Editing a nanobody against an integrin-binding 1-like protein

The target is the "And integrin-binding 1-like" protein from Coleoidea, or possibly one domain of it: MGQSSSCFTDRELEAYETATYLSRNEIHVAFKTFWNLDKANVSVDRNCALPMETIQSLPELKVNPFQDRICQVFSTNDNGALTFEDFLDMLSVFNDKSTLETKLEYAFRIYDFDDDKIISRSDIEQAILCLIKMNHPCDDDILSEEQIEFLIDKVMDEADMDIEDGIGYAEFCSLMRKKPEFLEYFSIRL

The starting binder is a 121-residue nanobody: EVQLVESGGGLVQPGGSLRLSCAASGRIEVRTVLGWFRQAPGKGRELVASIRAVDDSTYYPDSVEGRFTISRDNAKRMVYLQMNSLRAEDTAVYYCAAMRIRGDYDEPDYWGQGTQVTVSS

Predicted starting complex, target first:
Amino acid sequence: MGQSSSCFTDRELEAYETATYLSRNEIHVAFKTFWNLDKANVSVDRNCALPMETIQSLPELKVNPFQDRICQVFSTNDNGALTFEDFLDMLSVFNDKSTLETKLEYAFRIYDFDDDKIISRSDIEQAILCLIKMNHPCDDDILSEEQIEFLIDKVMDEADMDIEDGIGYAEFCSLMRKKPEFLEYFSIRL
Amino acid sequence: EVQLVESGGGLVQPGGSLRLSCAASGRIEVRTVLGWFRQAPGKGRELVASIRAVDDSTYYPDSVEGRFTISRDNAKRMVYLQMNSLRAEDTAVYYCAAMRIRGDYDEPDYWGQGTQVTVSS
Repeated sequence: MGQSSSCFTDRELEAYETATYLSRNEIHVAFKTFWNLDKANVSVDRNCALPMETIQSLPELKVNPFQDRICQVFSTNDNGALTFEDFLDMLSVFNDKSTLETKLEYAFRIYDFDDDKIISRSDIEQAILCLIKMNHPCDDDILSEEQIEFLIDKVMDEADMDIEDGIGYAEFCSLMRKKPEFLEYFSIRL
Repeated sequence: EVQLVESGGGLVQPGGSLRLSCAASGRIEVRTVLGWFRQAPGKGRELVASIRAVDDSTYYPDSVEGRFTISRDNAKRMVYLQMNSLRAEDTAVYYCAAMRIRGDYDEPDYWGQGTQVTVSS
């Protein structure tokens, strides 16, 4: 016999539905997933913060080159650990029903590795290093410094970015509409 | 994106009451905190009340606690600030704001245009 949704009141479910792109069923799946990551602690406090490493054990996050930034951006504790509410907002933003505007807002924050609200050359370098590490996890030194700089230059040229100025959110949105492939990694399905 | 529009400001005598309203449109996140800030002439903006979107828990600084009450009507997409026992020092432009909880609450993500509250004899 399956378990009911009795761990949430109707008021709580209504609040979660209103605040996310998730259905009630998806909210229950999200909670079950979160609970399975740390049954002891979540059974005591369903909104306890789970460490980034625990969250990243999920296969859906392991395959994402930006998993560290995703956890950091959604962490209310500012340390990559996610509460259940953080986890719900993460799943909502990356849900297929999320709007392009919502995805752009969060993609900008994820690509802004130093959180200065400007995407600059150093942020592009970090993104490239994440992609290299994901594709070559056993060999962190596959590319020379000069090869990495060449890739940075190519990305900046394709994006028509001025390396000295960086870009803000409005320019980022214009760029992503022209080059939607840069949003490829911002979808998560449980 | 959240859009916020305030109303309800005005002139009131000391000891009087006002109720401010804020229409909040757009999708609110589970972690969203809605709030009211105020800015007196020549001063910075200060938080006067906040409410969490998910469970309606509230916070008030000492300067207004017991006098101000924040509330929400989710069906109408409204946030309210009931201000009682008003004092001259409550005179300010009041802003509705939306913020996501981070380790730092200093800068809301979204602001309304503000509504003037004047407490004067």

Numbering runs sequentially along each chain and follows no antibody scheme. All structures and binding outcomes here are computed rather than measured.

The site spans helices and loops. The binder's CDR1 lies across an acidic helical patch (Glu85, Asp86, Asp89) and reaches the target's Tyr21 and Tyr106. CDR2 meets the target's Tyr16 and Glu85, while CDR3 runs beside its Thr76, Glu105 and Arg109. The starting design is the first running best.

Trial 1. The variant with valine 30 to phenylalanine and arginine 31 to glycine, modelled with the target, is seemingly a far weaker binder. No reliable pose emerges. In CDR1, Val30 packed against the target's Tyr16 and Leu88, and Arg31 formed a salt bridge with its Asp89. Crowding from the ring or loss of the arginine could each be responsible.

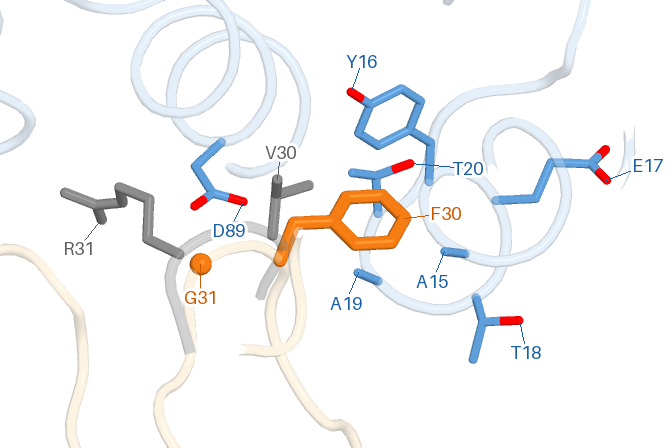
Valine 30 to phenylalanine and arginine 31 to glycine, laid onto the earlier pose near the target's Tyr16 and Asp89, with old side chains gray, new ones orange and target residues blue. These views use one predicted model apiece and draw its polar contacts as dashes; only those that persist from model to model count as bonds in the text.

Trial 2. With arginine 27 to tyrosine, arginine 31 to threonine and threonine 32 to serine in place, the binder is predicted to badly underperform the running best. Its placement is uncertain. Arg27 hydrogen-bonded to the target's backbone at Thr18 and Thr20, Arg31 engaged the acidic patch, and Thr32 had no steady contact. These CDR1 edits cannot be judged separately here.

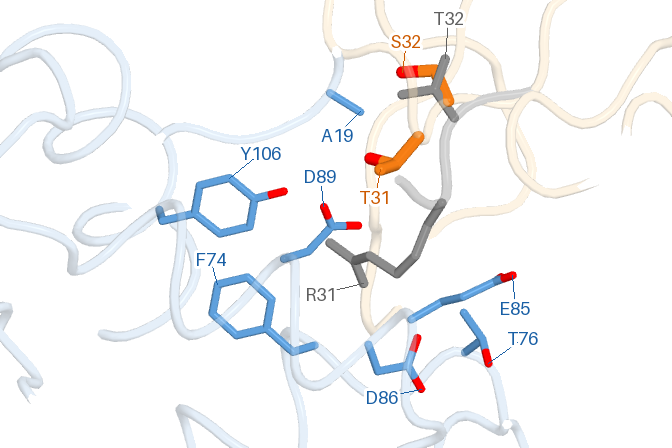
Arginine 31 to threonine and threonine 32 to serine, laid onto the earlier pose near the target's Glu85, Asp86 and Asp89.

Trial 3. As I read the models, arginine 52 to isoleucine, arginine 102 to serine and glycine 103 to histidine are together a large loss for binding. No dependable pose forms. Isoleucine cannot replace the salt bridge from CDR2's Arg52 to the target's Glu85. In CDR3, histidine may disturb Gly103's backbone bond to the target's Thr76. Removing Arg102 from beside the target's like-charged Arg109 evidently does not compensate.

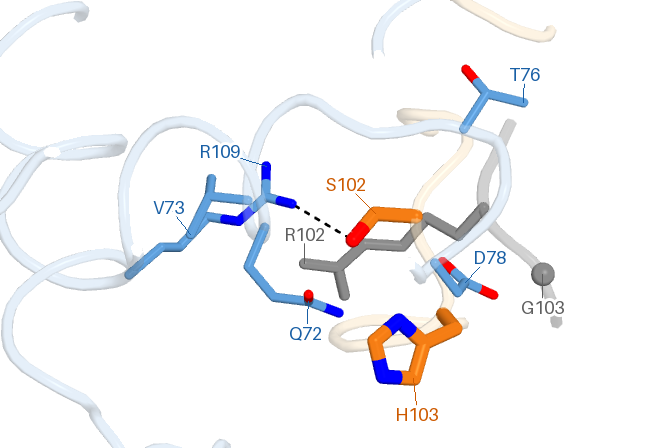
Arginine 102 to serine and glycine 103 to histidine, with the target's Thr76, Asp78 and Arg109.

Trial 4. A variant carrying glutamate 29 to leucine, arginine 31 to threonine and isoleucine 101 to leucine is built from the running best. It is predicted to be the stronger binder. Leu29 gives up a hydrogen bond to the target's Tyr106 but still packs there and on Asp89, plausibly without glutamate's repulsion. Thr31 trades the Asp89 salt bridge for a hydrogen bond, and Leu101 only grazes the target's Thr76.

The binder's Arg100 takes over Arg31's bond to the target's Phe74 backbone, and its Asp109 pairs with the target's Arg109. No edit earns sole credit, and all three carry forward.

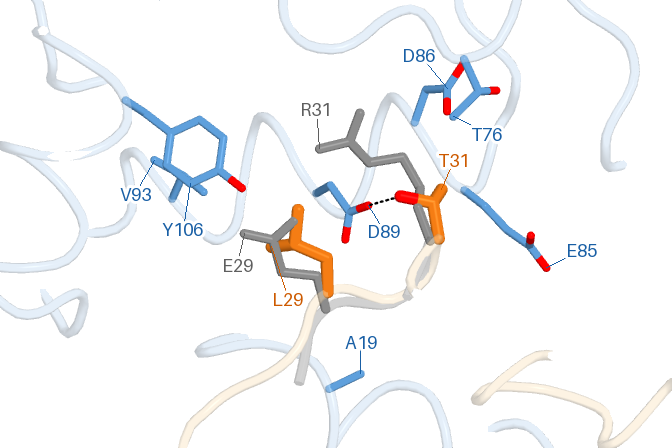
Arginine 31 to threonine and glutamate 29 to leucine, with the target's Thr76, Asp89 and Tyr106.

Trial 5. Provided leucine 29 to phenylalanine, valine 30 to glycine and arginine 102 to threonine are present, the binder's hold is expected to loosen. The pose shifts. Phe29 leaves the target's Tyr106 for the Tyr16 and Leu88 surface that Val30 covered, while Gly30 keeps only its backbone bond to Asp89. Thr102 exchanges a salt bridge with the target's Asp78 for contacts at Ala19 and Tyr21. The ring may be filling the vacated space at the expense of the overall fit.

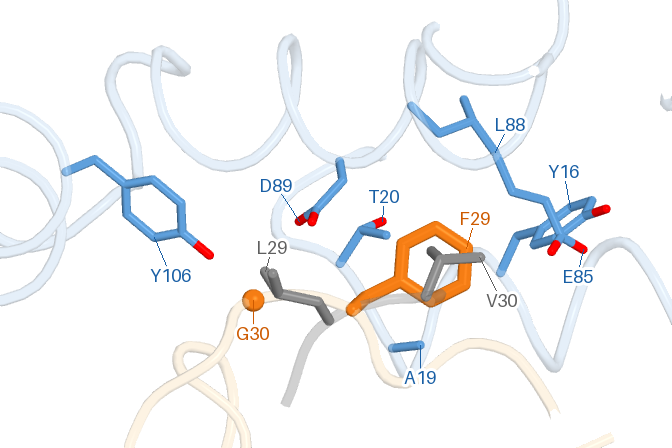
Leucine 29 to phenylalanine and valine 30 to glycine, with the target's Tyr16, Leu88 and Tyr106.

Trial 6. When introduced together, valine 30 to leucine and threonine 31 to serine greatly impair predicted binding. Leu30 extends to the target's Ala19 and Thr20. Ser31 still hydrogen-bonds to its Asp89 but no longer packs on Thr76 and Glu85, and the binder's Arg102 approaches the target's Arg109. Both edits remove beta-branching, which may help shape this loop.

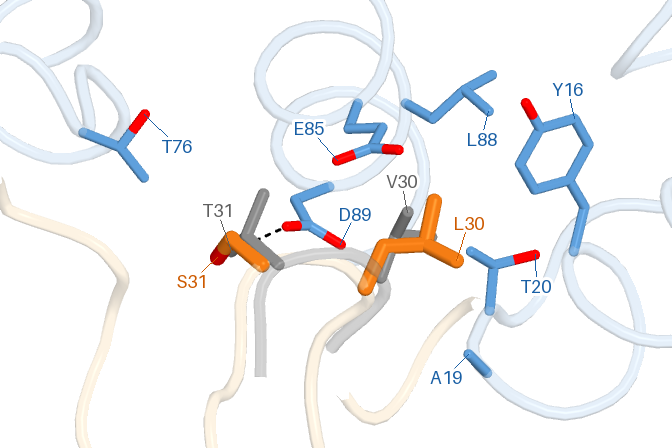
Valine 30 to leucine and threonine 31 to serine, with the target's Tyr16, Glu85 and Asp89.

Trial 7. The variant with leucine 29 to lysine, arginine 102 to serine and aspartate 109 to histidine is, in the modelled complex, a much weaker binder. Lys29 keeps its packing and adds a hydrogen bond to the target's Tyr106. However, Ser102 and His109 give up salt bridges to the target's Asp78 and Arg109, respectively, which may contribute to the drop.

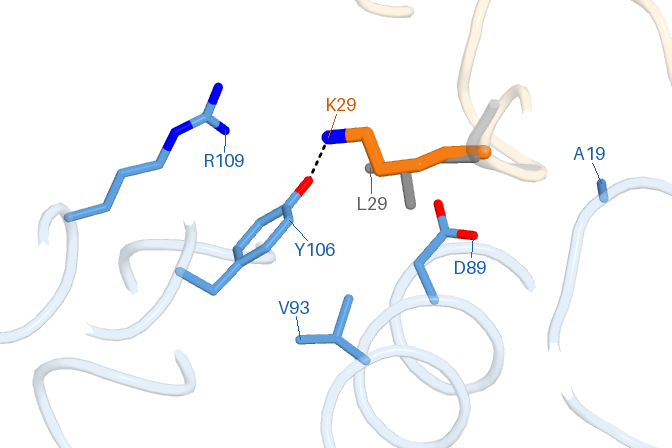
Leucine 29 to lysine, with the target's Asp89, Tyr106 and Arg109.

Trial 8. With arginine 27 to tyrosine and arginine 102 to lysine in place, the binder is predicted to outperform the running best. Tyr27 replaces the bonds to the target's Thr18 and Thr20 with hydrogen bonds to Ser92 and the Ala19 backbone, and packs on Tyr21 and Thr102. Lys102 loses the salt bridge to the target's Asp78, while the binder's Tyr110 gains a bond to Arg109. Tyrosine's ring and hydroxyl seem the likelier source of the gain, though this is not isolated. Both edits carry forward.

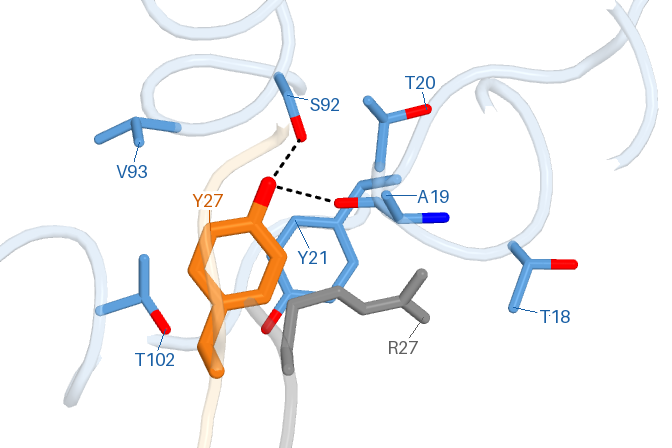
Arginine 27 to tyrosine, with the target's Ala19, Tyr21, Ser92 and Thr102.

Trial 9. I read threonine 31 to tyrosine, arginine 52 to phenylalanine and lysine 102 to arginine as a large predicted loss for binding. The complex cannot be placed with confidence. Arg102 was tolerated earlier, so suspicion falls on the rings, which replace polar partners of the target's Asp89 and Glu85.

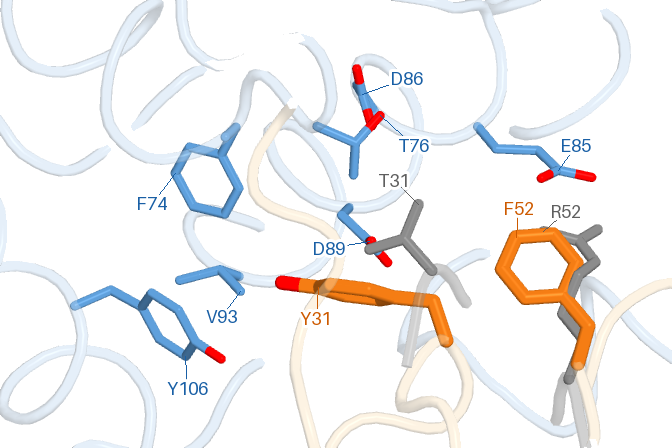
Threonine 31 to tyrosine and arginine 52 to phenylalanine, laid onto the earlier pose near the target's Glu85 and Asp89.

Trial 10. The next variant adds tyrosine 27 to valine, threonine 31 to glycine and leucine 101 to asparagine to the running best. It is computed to be by far the weaker binder. Val27 scarcely reaches the target's Tyr21, Gly31 retains only a backbone bond to Asp89, and Asn101 has no steady contact. The binder's Arg100 also releases the target's Phe74 backbone. The smaller CDR1 side chains probably leave the site underfilled.

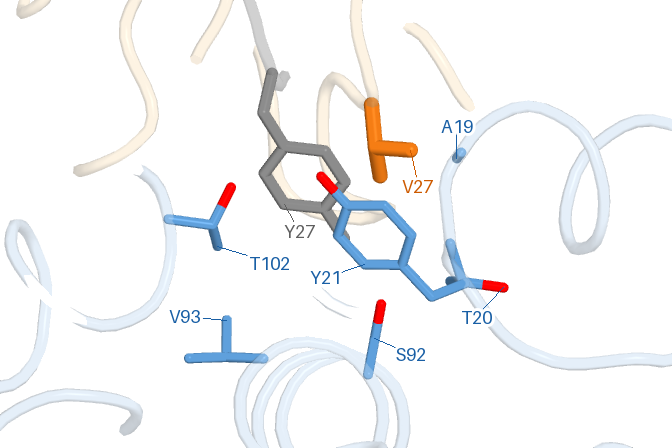
Tyrosine 27 to valine, with the target's Tyr21, Ser92 and Thr102.

Trial 11. Provided threonine 31 to isoleucine is present, the modelled hold loosens sharply. No trustworthy pose remains. Isoleucine is also beta-branched, but it is larger and lacks the hydroxyl that bonded to the target's Asp89. This single edit suggests that the acidic patch tolerates a purely hydrophobic side chain poorly here.

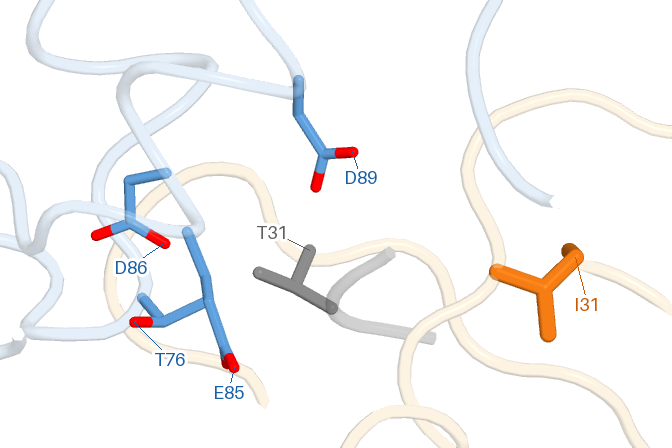
Threonine 31 to isoleucine, laid onto the earlier pose near the target's Thr76, Glu85 and Asp89.

Trial 12. Introduced alone, tyrosine 27 to asparagine impairs predicted binding. Asn27 still packs on the target's Tyr21 and Thr102 but loses the hydrogen bonds to Ala19 and Ser92. Polarity alone appears insufficient without tyrosine's reach.

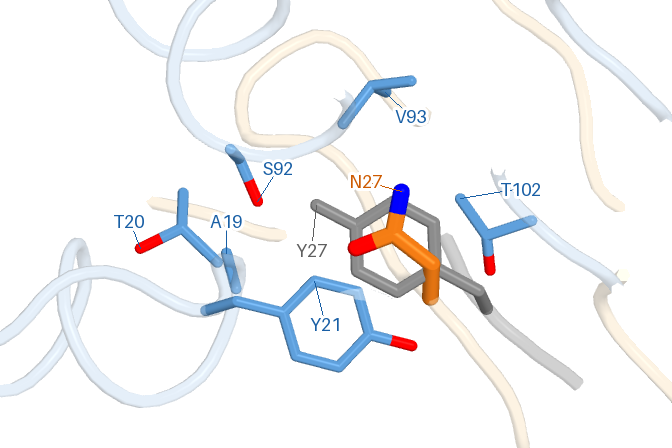
Tyrosine 27 to asparagine, with the target's Ala19, Tyr21 and Ser92.

Trial 13. The glutamate 107 to arginine variant, modelled with the target, is seemingly a stronger binder. Neither side chain at this CDR3 position makes steady contact, but the binder's Arg100 gains a salt bridge with the target's Asp89. The charge reversal may free Arg100 or better suit the acidic surface. The edit carries forward.

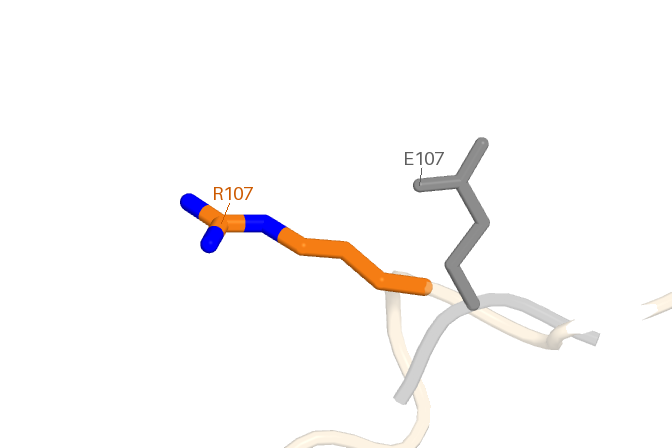
Glutamate 107 to arginine, with no target residue close enough to draw.

Trial 14. With leucine 34 to threonine in place, the binder is predicted to underperform the running best. Neither residue holds a contact with the target. Even so, the binder's Arg100 loses its salt bridges to the target's Asp86 and Asp89, while its Glu1 gains a backbone bond to Glu101. Leu34, in CDR1, may support the loops from within.

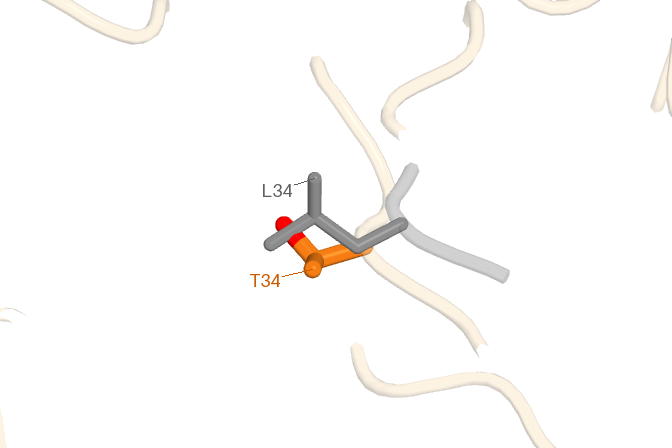
Leucine 34 to threonine, with no target residue close enough to draw.

Trial 15. To my reading, valine 33 to alanine, leucine 34 to threonine and methionine 99 to phenylalanine amount to a predicted loss for binding. None contacts the target steadily, before or after. The binder's Arg100 leaves the target's Phe74 and Asp86 and bonds to the Ser75 backbone, while Thr31 gains packing on Asp86. Altered loop support is again plausible, and Thr34 alone was already unfavorable.

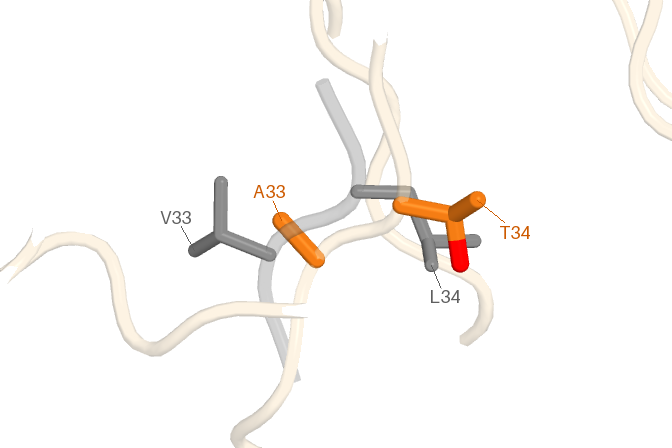
Valine 33 to alanine and leucine 34 to threonine, with no target residue close enough to draw.

The overall best is the trial 13 design, predicted to bind far better than the start through a confidently modelled interface. It carries Tyr27, Leu29, Thr31, Leu101, Lys102 and Arg107.

Final sequence: EVQLVESGGGLVQPGGSLRLSCAASGYILVTTVLGWFRQAPGKGRELVASIRAVDDSTYYPDSVEGRFTISRDNAKRMVYLQMNSLRAEDTAVYYCAAMRLKGDYDRPDYWGQGTQVTVSS

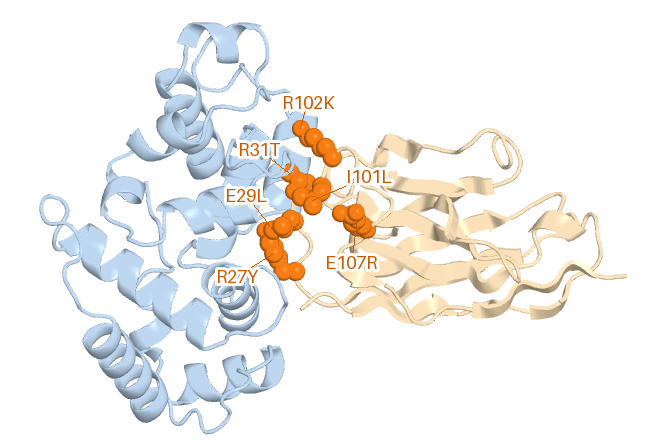
The final complex, with the target pale blue, the binder pale orange and side chains that differ from the start as orange spheres.

The predictions favor a closely fitted CDR1. Position 27 suits tyrosine, whose ring packs on the target's Tyr21 and whose length brings Ser92 within reach. Position 31 suits threonine, which combines compact packing with a hydroxyl for the target's Asp89. Leucine at 29 and valine at 30 cover the target's Tyr106 and Tyr16, though neither was tested alone.

Around them, the models favor Arg52 facing the target's Glu85, Arg100 engaging Asp86, Asp89 and the Phe74 backbone, and Tyr110 bonding to Glu105 and Arg109. Away from the contact surface, they prefer arginine to glutamate at 107 and leucine to threonine at 34. They argue against short side chains at 27, isoleucine at 31 and, less certainly, resizing 30 or 31 or making 52 hydrophobic.